The target is an erythroferrone-like protein from Rhipicephalinae ticks, possibly a single domain of it: MFRAPLSGLYLFFATAFATRPTSARALRKQLETSANDASLLVCVNARCQKNLSLRTTSEFSDGEYTMSLAVNGPLMLRAGQVVSLWFHNRTPYQITIHEGSQFSGFLVGL

The starting binder is a nanobody, numbered sequentially along its chain: QVQLQESGGGLVQAGGSLRLSCAASGRTFSIFRMGWFRQAPGKEREFVAAIDWSGGSTYDADSVKGRFAISRDNAKNTVYLQMNSLKPEDTAVYYCAASNYAPIGGPGVQYNYWGQGTQVTVSS

Nothing here was tested in a laboratory, so all structures and effects on binding are computed predictions.

What happens with A102→H and Q110→E in the binder's CDR3 loop? A102 shares a backbone hydrogen bond with target F87, while Q110 lies against target W86 and hydrogen-bonds to the backbone of target A46.

Predicted affinity decreases, and the starting design remains the template for further replacements. The candidate cannot be placed reliably on the target, so neither the added ring nor the added charge can be singled out.

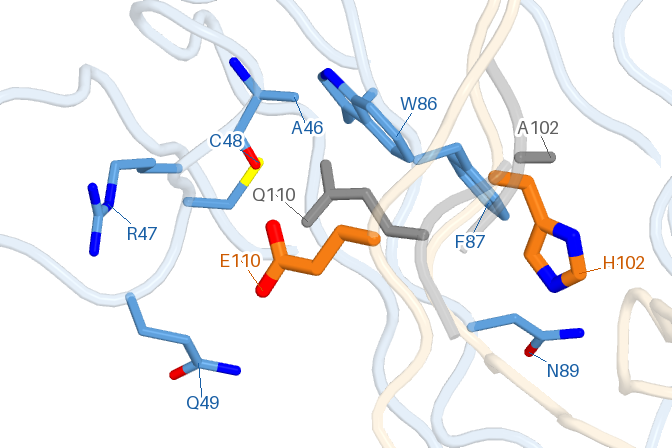
A102→H and Q110→E are shown near target A46, W86 and F87, with old side chains gray, new ones orange and target residues blue. Only one of the repeated predictions is pictured each time, with dashes for its possible hydrogen bonds; some don't hold up in repeat predictions, and the text doesn't count them.

How does the binder fare with A102→G and G108→P? A102 pairs with the backbone of target F87, and G108, also in CDR3, only grazes target W86.

This pair is predicted to destabilize the complex greatly, and no dependable binding arrangement emerges. Glycine loosens a backbone and proline restricts it, so either might disturb the loop's shape.

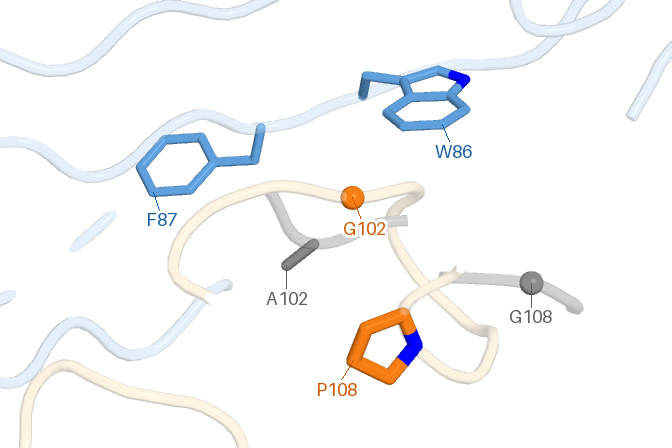
A102→G and G108→P appear with target W86 and F87.

What does Y101→I do on its own? This CDR3 tyrosine rests against target W86 and H88 and hydrogen-bonds to H88.

Predicted affinity is much lower, and the binder's position becomes uncertain. Isoleucine has neither the ring nor the hydroxyl of tyrosine, which may matter in this version of the loop.

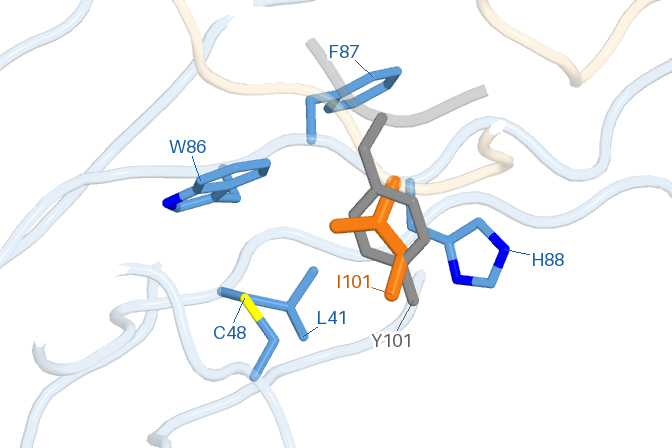
Y101→I is drawn among target L41, C48, W86, F87 and H88.

What about A102→N, where the binder's alanine holds target F87 through its backbone?

Predicted affinity decreases sharply. With no trustworthy structure for the candidate, the cause is unclear, but the side chain evidently matters even where the original bond uses only main-chain atoms.

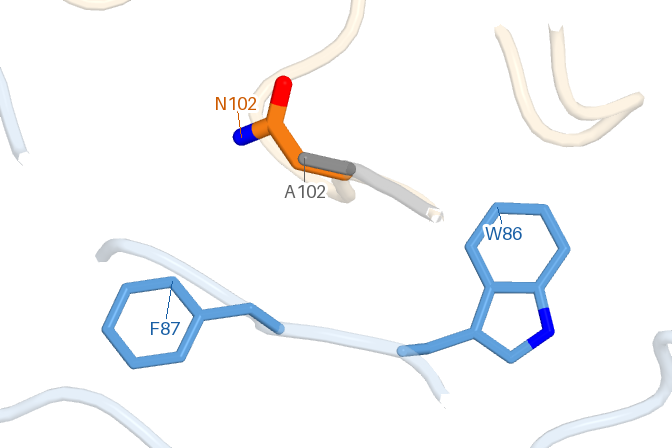
A102→N sits beside target W86 and F87.

And if that same alanine, paired with target F87, undergoes A102→K?

Lysine is predicted to stabilize the complex, and this candidate becomes the template. The bond with F87 persists, and K102 adds a hydrogen bond to the backbone of target I95. Its long, flexible side chain probably reaches a partner that shorter ones cannot.

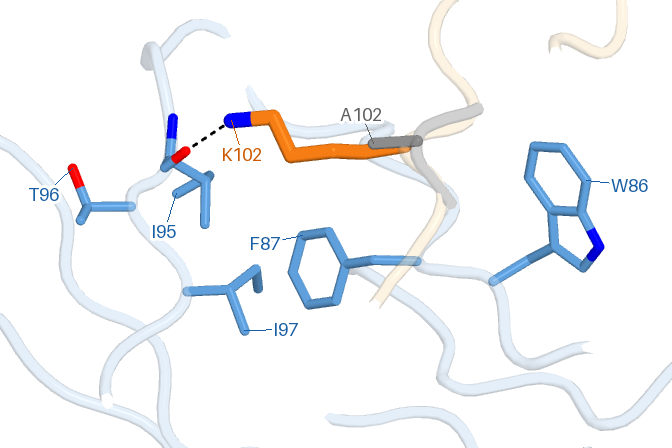
A102→K is shown with target W86, F87, I95, T96 and I97.

How does G108→D turn out, given that the binder's glycine makes only glancing contact with target W86?

Predicted affinity is far lower. D108 finds no lasting partner on the target, yet so faint a lost contact hardly explains the drop. The loop may need glycine's small size or backbone freedom here.

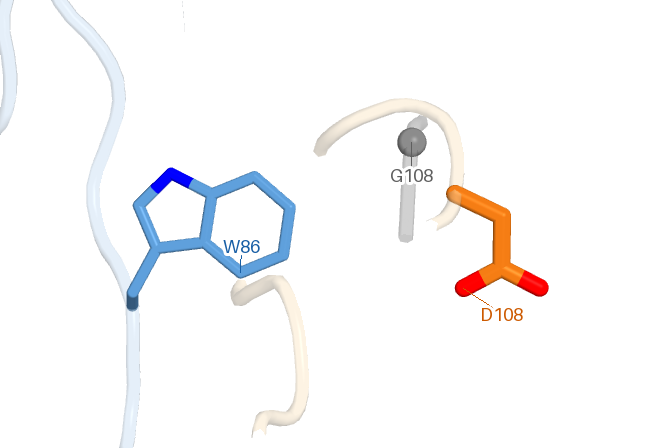
G108→D is pictured near target W86.

What follows from combining Y101→I with P103→R? Binder Y101 touches target W86 and H88, with a hydrogen bond to the latter, and P103 leans on W86.

Predicted affinity increases, and both replacements enter the template. I101 keeps the packing but not the hydrogen bond, and R103 still lies against W86. Binder I104 now meets W86 too, while P107 leaves target M1. Since Y101→I fared badly before, its effect seems to depend on its neighbors, now K102 and R103, though neither new residue can be credited alone.

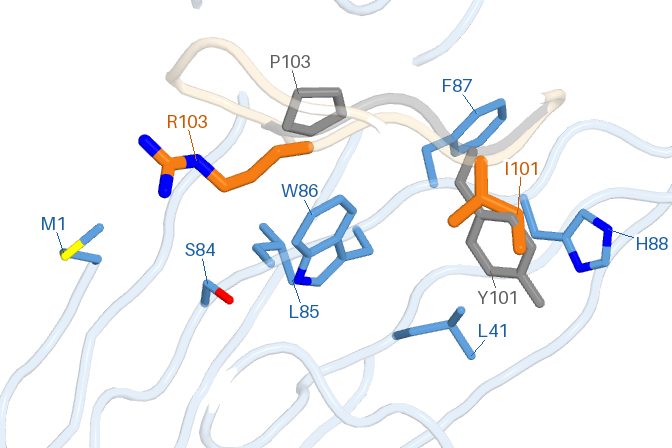
Y101→I and P103→R appear with target M1, L41, S84, L85, W86, F87 and H88.

What is the effect of I101→Y together with I104→V? Binder I101 contacts target W86 and H88. I104, further along CDR3, shares a backbone hydrogen bond with target L85 and nestles against L85, W86, F87 and I97.

The pair is predicted to destabilize the complex. Y101 regains the hydrogen bond to H88 but loses W86, and V104 keeps everything except F87. The shorter valine may underfill this hydrophobic patch, although the tyrosine could contribute as well.

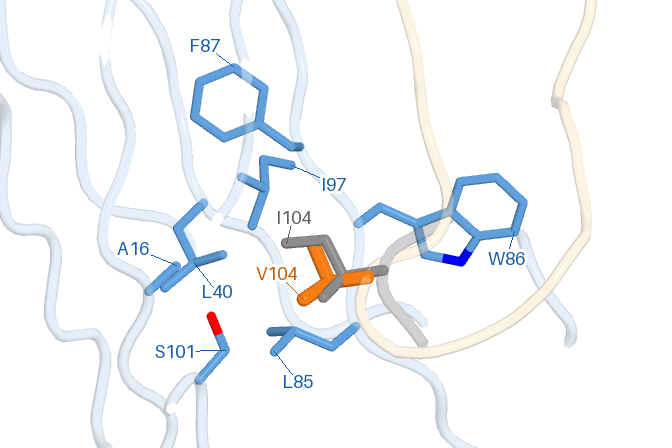
I104→V is shown among target A16, L40, L85, W86, F87, I97 and S101.

Suppose I101→Y comes with K102→V instead: what then? Binder I101 sits against target W86 and H88, and K102 hydrogen-bonds to the backbones of target F87 and I95.

Predicted affinity is lower than the template's. Y101 touches W86 and H88 and bonds to H88, but V102 retains only the F87 bond, and binder I104 slips off W86. Losing lysine's reach is a plausible cause, though the two replacements are not separated.

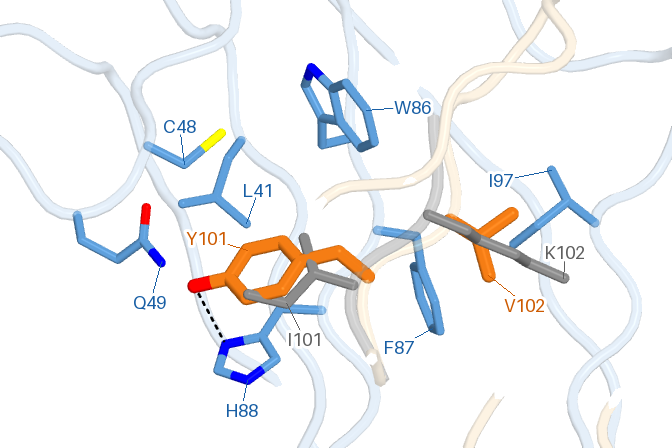
I101→Y and K102→V are drawn with target L41, C48, Q49, W86, F87, H88 and I97.

What does F29→S do in CDR1, where the binder's phenylalanine has no consistent contact with the target?

Predicted affinity is higher, making this candidate the template. S29 settles against target Y93, the backbone of binder S30 hydrogen-bonds to target N89, and binder F32 meets target F87 and N89. In exchange, binder I31 leaves Y93, W53 leaves target Q94, and K102 loses its bond to target I95. Removing the bulky ring apparently lets CDR1 sit differently on the target.

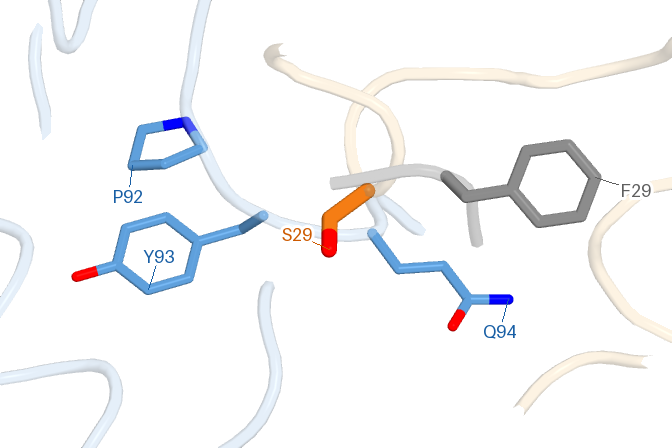
F29→S is shown near target P92, Y93 and Q94, with the old binder superimposed on the new pose.

Next, what comes of S29→L, replacing the serine that rests on target Y93?

Leucine is predicted to destabilize the complex. L29 makes no persistent contact, binder F32 leaves target F87 and N89, binder S30 switches from N89 back to target Q94, and binder I31 returns to Y93. The resemblance to the arrangement with phenylalanine suggests that large hydrophobic residues here hinder the favored fit.

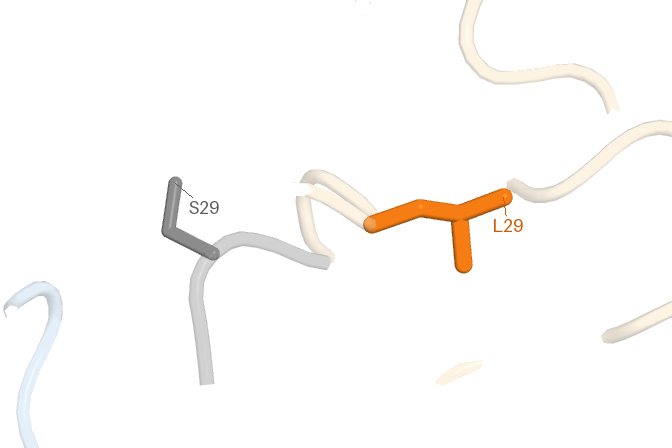
S29→L is shown with the old binder overlaid on the new pose and no target residue near enough to draw.

How does S54→T play out in CDR2, where the binder's serine hydrogen-bonds to target Q94?

Predicted affinity is essentially unchanged, and the template keeps serine. T54 merely brushes Q94, so that hydrogen bond probably contributes little.

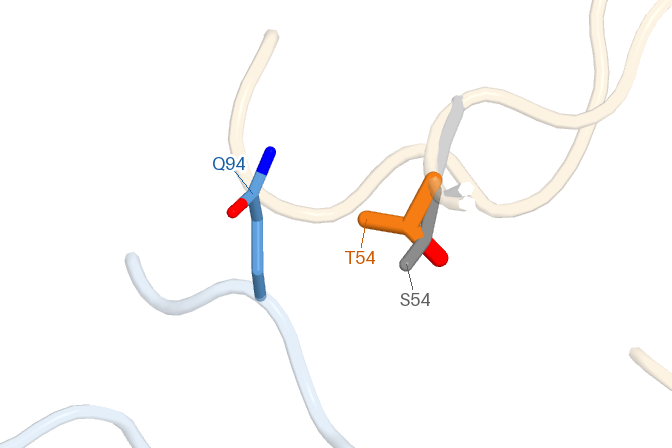
S54→T appears beside target Q94.

What results from I101→A, which shortens a binder side chain lying against target W86 and H88?

Predicted affinity decreases. A101 still touches H88 but no longer reaches W86, suggesting that this position needs enough nonpolar bulk to span both rings.

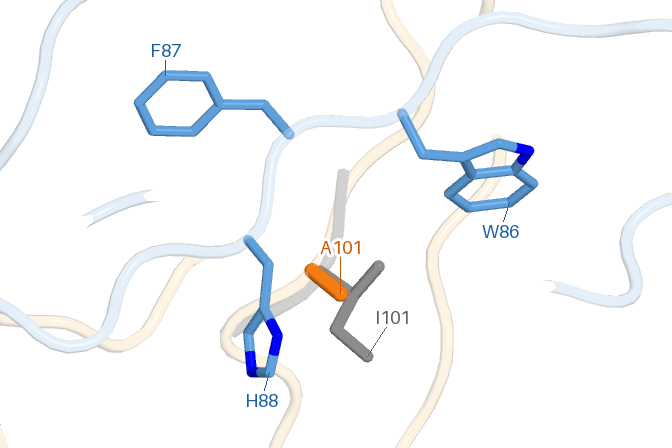
I101→A is pictured with target W86, F87 and H88.

How do F32→Y and I101→L fare together? Binder F32 in CDR1 contacts target F87 and N89, while I101 contacts target W86 and H88.

The candidate has lower predicted affinity. Y32 stays against N89 and hydrogen-bonds to the backbone of target I95, but gives up F87. L101 preserves isoleucine's contacts, and binder N112 gains a hydrogen bond to H88. The new polar bonds may not repay the lost aromatic packing, though leucine's different shape could also be responsible.

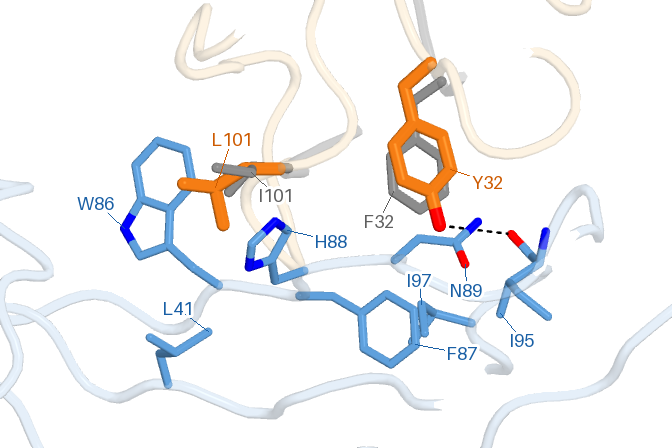
F32→Y and I101→L are drawn among target L41, W86, F87, H88, N89, I95 and I97.

What happens with N100→T and R103→P? Binder N100 in CDR3 hydrogen-bonds to target H88, lies against target N89, and bonds to the N89 backbone through both its main chain and its side chain. R103 rests on target W86.

Together they are predicted to destabilize the complex severely. T100 keeps the H88 bond and the backbone pairing but loses the other N89 contacts, while P103 still touches W86. Branched threonine or rigid proline may strain the loop. The proline also restores the I101 and P103 combination that fared poorly earlier, but neither replacement is isolated.

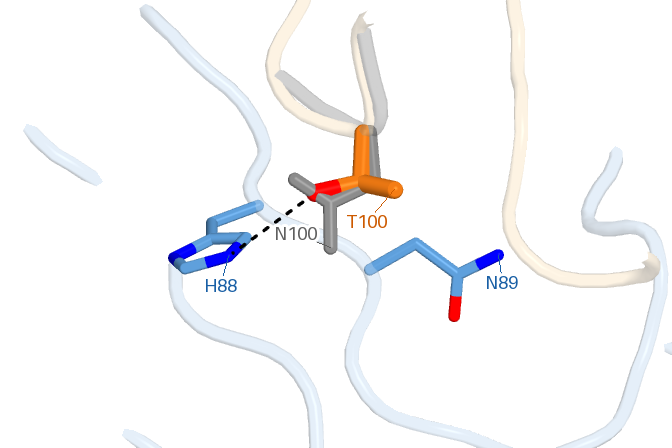
N100→T is shown with target H88 and N89.

What is the result of I104→K? The binder's isoleucine pairs with the backbone of target L85 and fits against L85, F87 and I97.

Predicted affinity decreases steeply, and no reliable bound structure is obtained. Burying a charge among these hydrophobic side chains is probably costly.

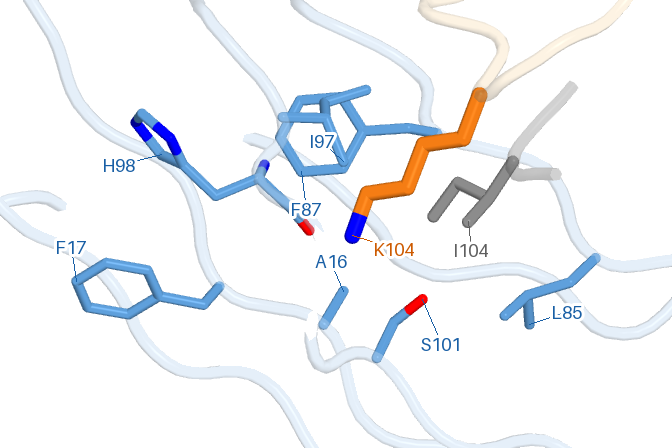
I104→K is shown near target A16, L85, F87 and I97, with the candidate laid over the earlier design's pose.

Where do G108→I and Q110→D lead? Binder G108 skims target W86, while Q110 lies against it and hydrogen-bonds to the backbone of target A46.

Predicted affinity is much lower. I108 has no stable contact, D110 keeps W86 but loses the A46 bond, and binder R103 picks up target S84. Aspartate is shorter than glutamine and lacks its amide donor, and the loop again loses its glycine, so either could account for the result.

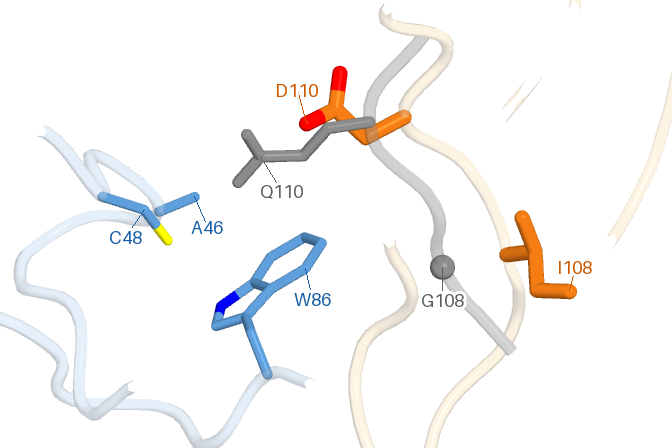
G108→I and Q110→D appear with target A46, C48 and W86.

What does N100→M do, replacing the asparagine that hydrogen-bonds to target H88 and N89 and nestles against N89?

Predicted affinity stays about level, so the template keeps asparagine. M100 retains only the backbone pairing with N89, while binder S30 gains a hydrogen bond to the backbone of target T91. Asparagine's side-chain bonds therefore look dispensable, or are offset by the new one.

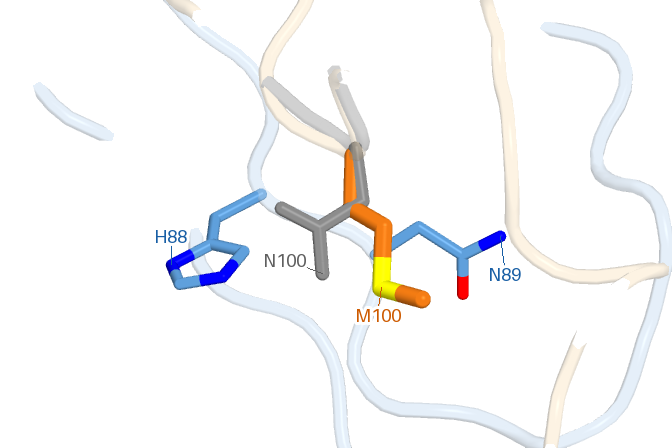
N100→M is pictured beside target H88 and N89.

The best design overall carries F29→S, Y101→I, A102→K and P103→R. Its interface is modelled with confidence, and its predicted affinity is far higher than that of the starting nanobody.

Its sequence is: QVQLQESGGGLVQAGGSLRLSCAASGRTSSIFRMGWFRQAPGKEREFVAAIDWSGGSTYDADSVKGRFAISRDNAKNTVYLQMNSLKPEDTAVYYCAASNIKRIGGPGVQYNYWGQGTQVTVSS

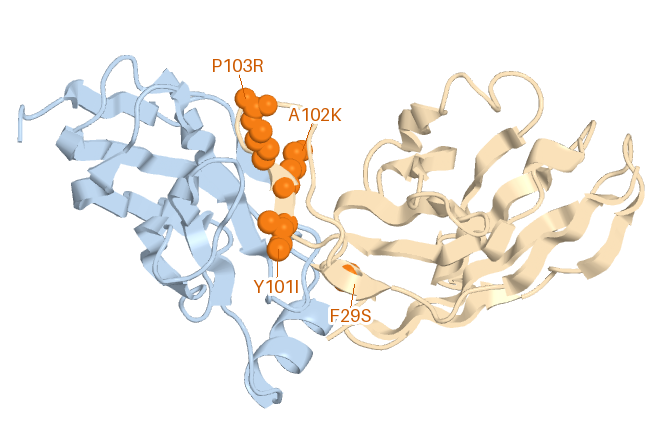
The whole final complex is shown with the target pale blue, the binder pale orange and the side chains that differ from the start as orange spheres.

The predictions favor a binder whose CDR3 runs along the target strand from L85 to N89, with binder positions 100, 102 and 104 making backbone hydrogen bonds to target N89, F87 and L85. Position 104 suits a hydrophobic residue that covers target L85, F87 and I97, with isoleucine the best tried. Position 101 needs enough bulk for target W86 and H88, and isoleucine serves when accompanied by K102 and R103. Long side chains are favored at those two positions, K102 ending up against target I97 and R103 against W86. Q110 links W86 with the A46 backbone, while position 100 accepts asparagine or methionine.

In CDR1, the predictions favor a small serine at 29 beside target Y93, which seems to let S30 and F32 engage target N89, and F32 reach F87. Binder R27 also bonds to the backbones of target A35 and R90, though it was never varied. CDR2 position 54 tolerates serine or threonine.

The predictions argue against bulky hydrophobic residues at binder position 29, alanine at 101, asparagine at 102 and lysine at 104. Every candidate that replaces G108 or makes position 110 acidic also has lower predicted affinity, although among these only G108→D was tried alone.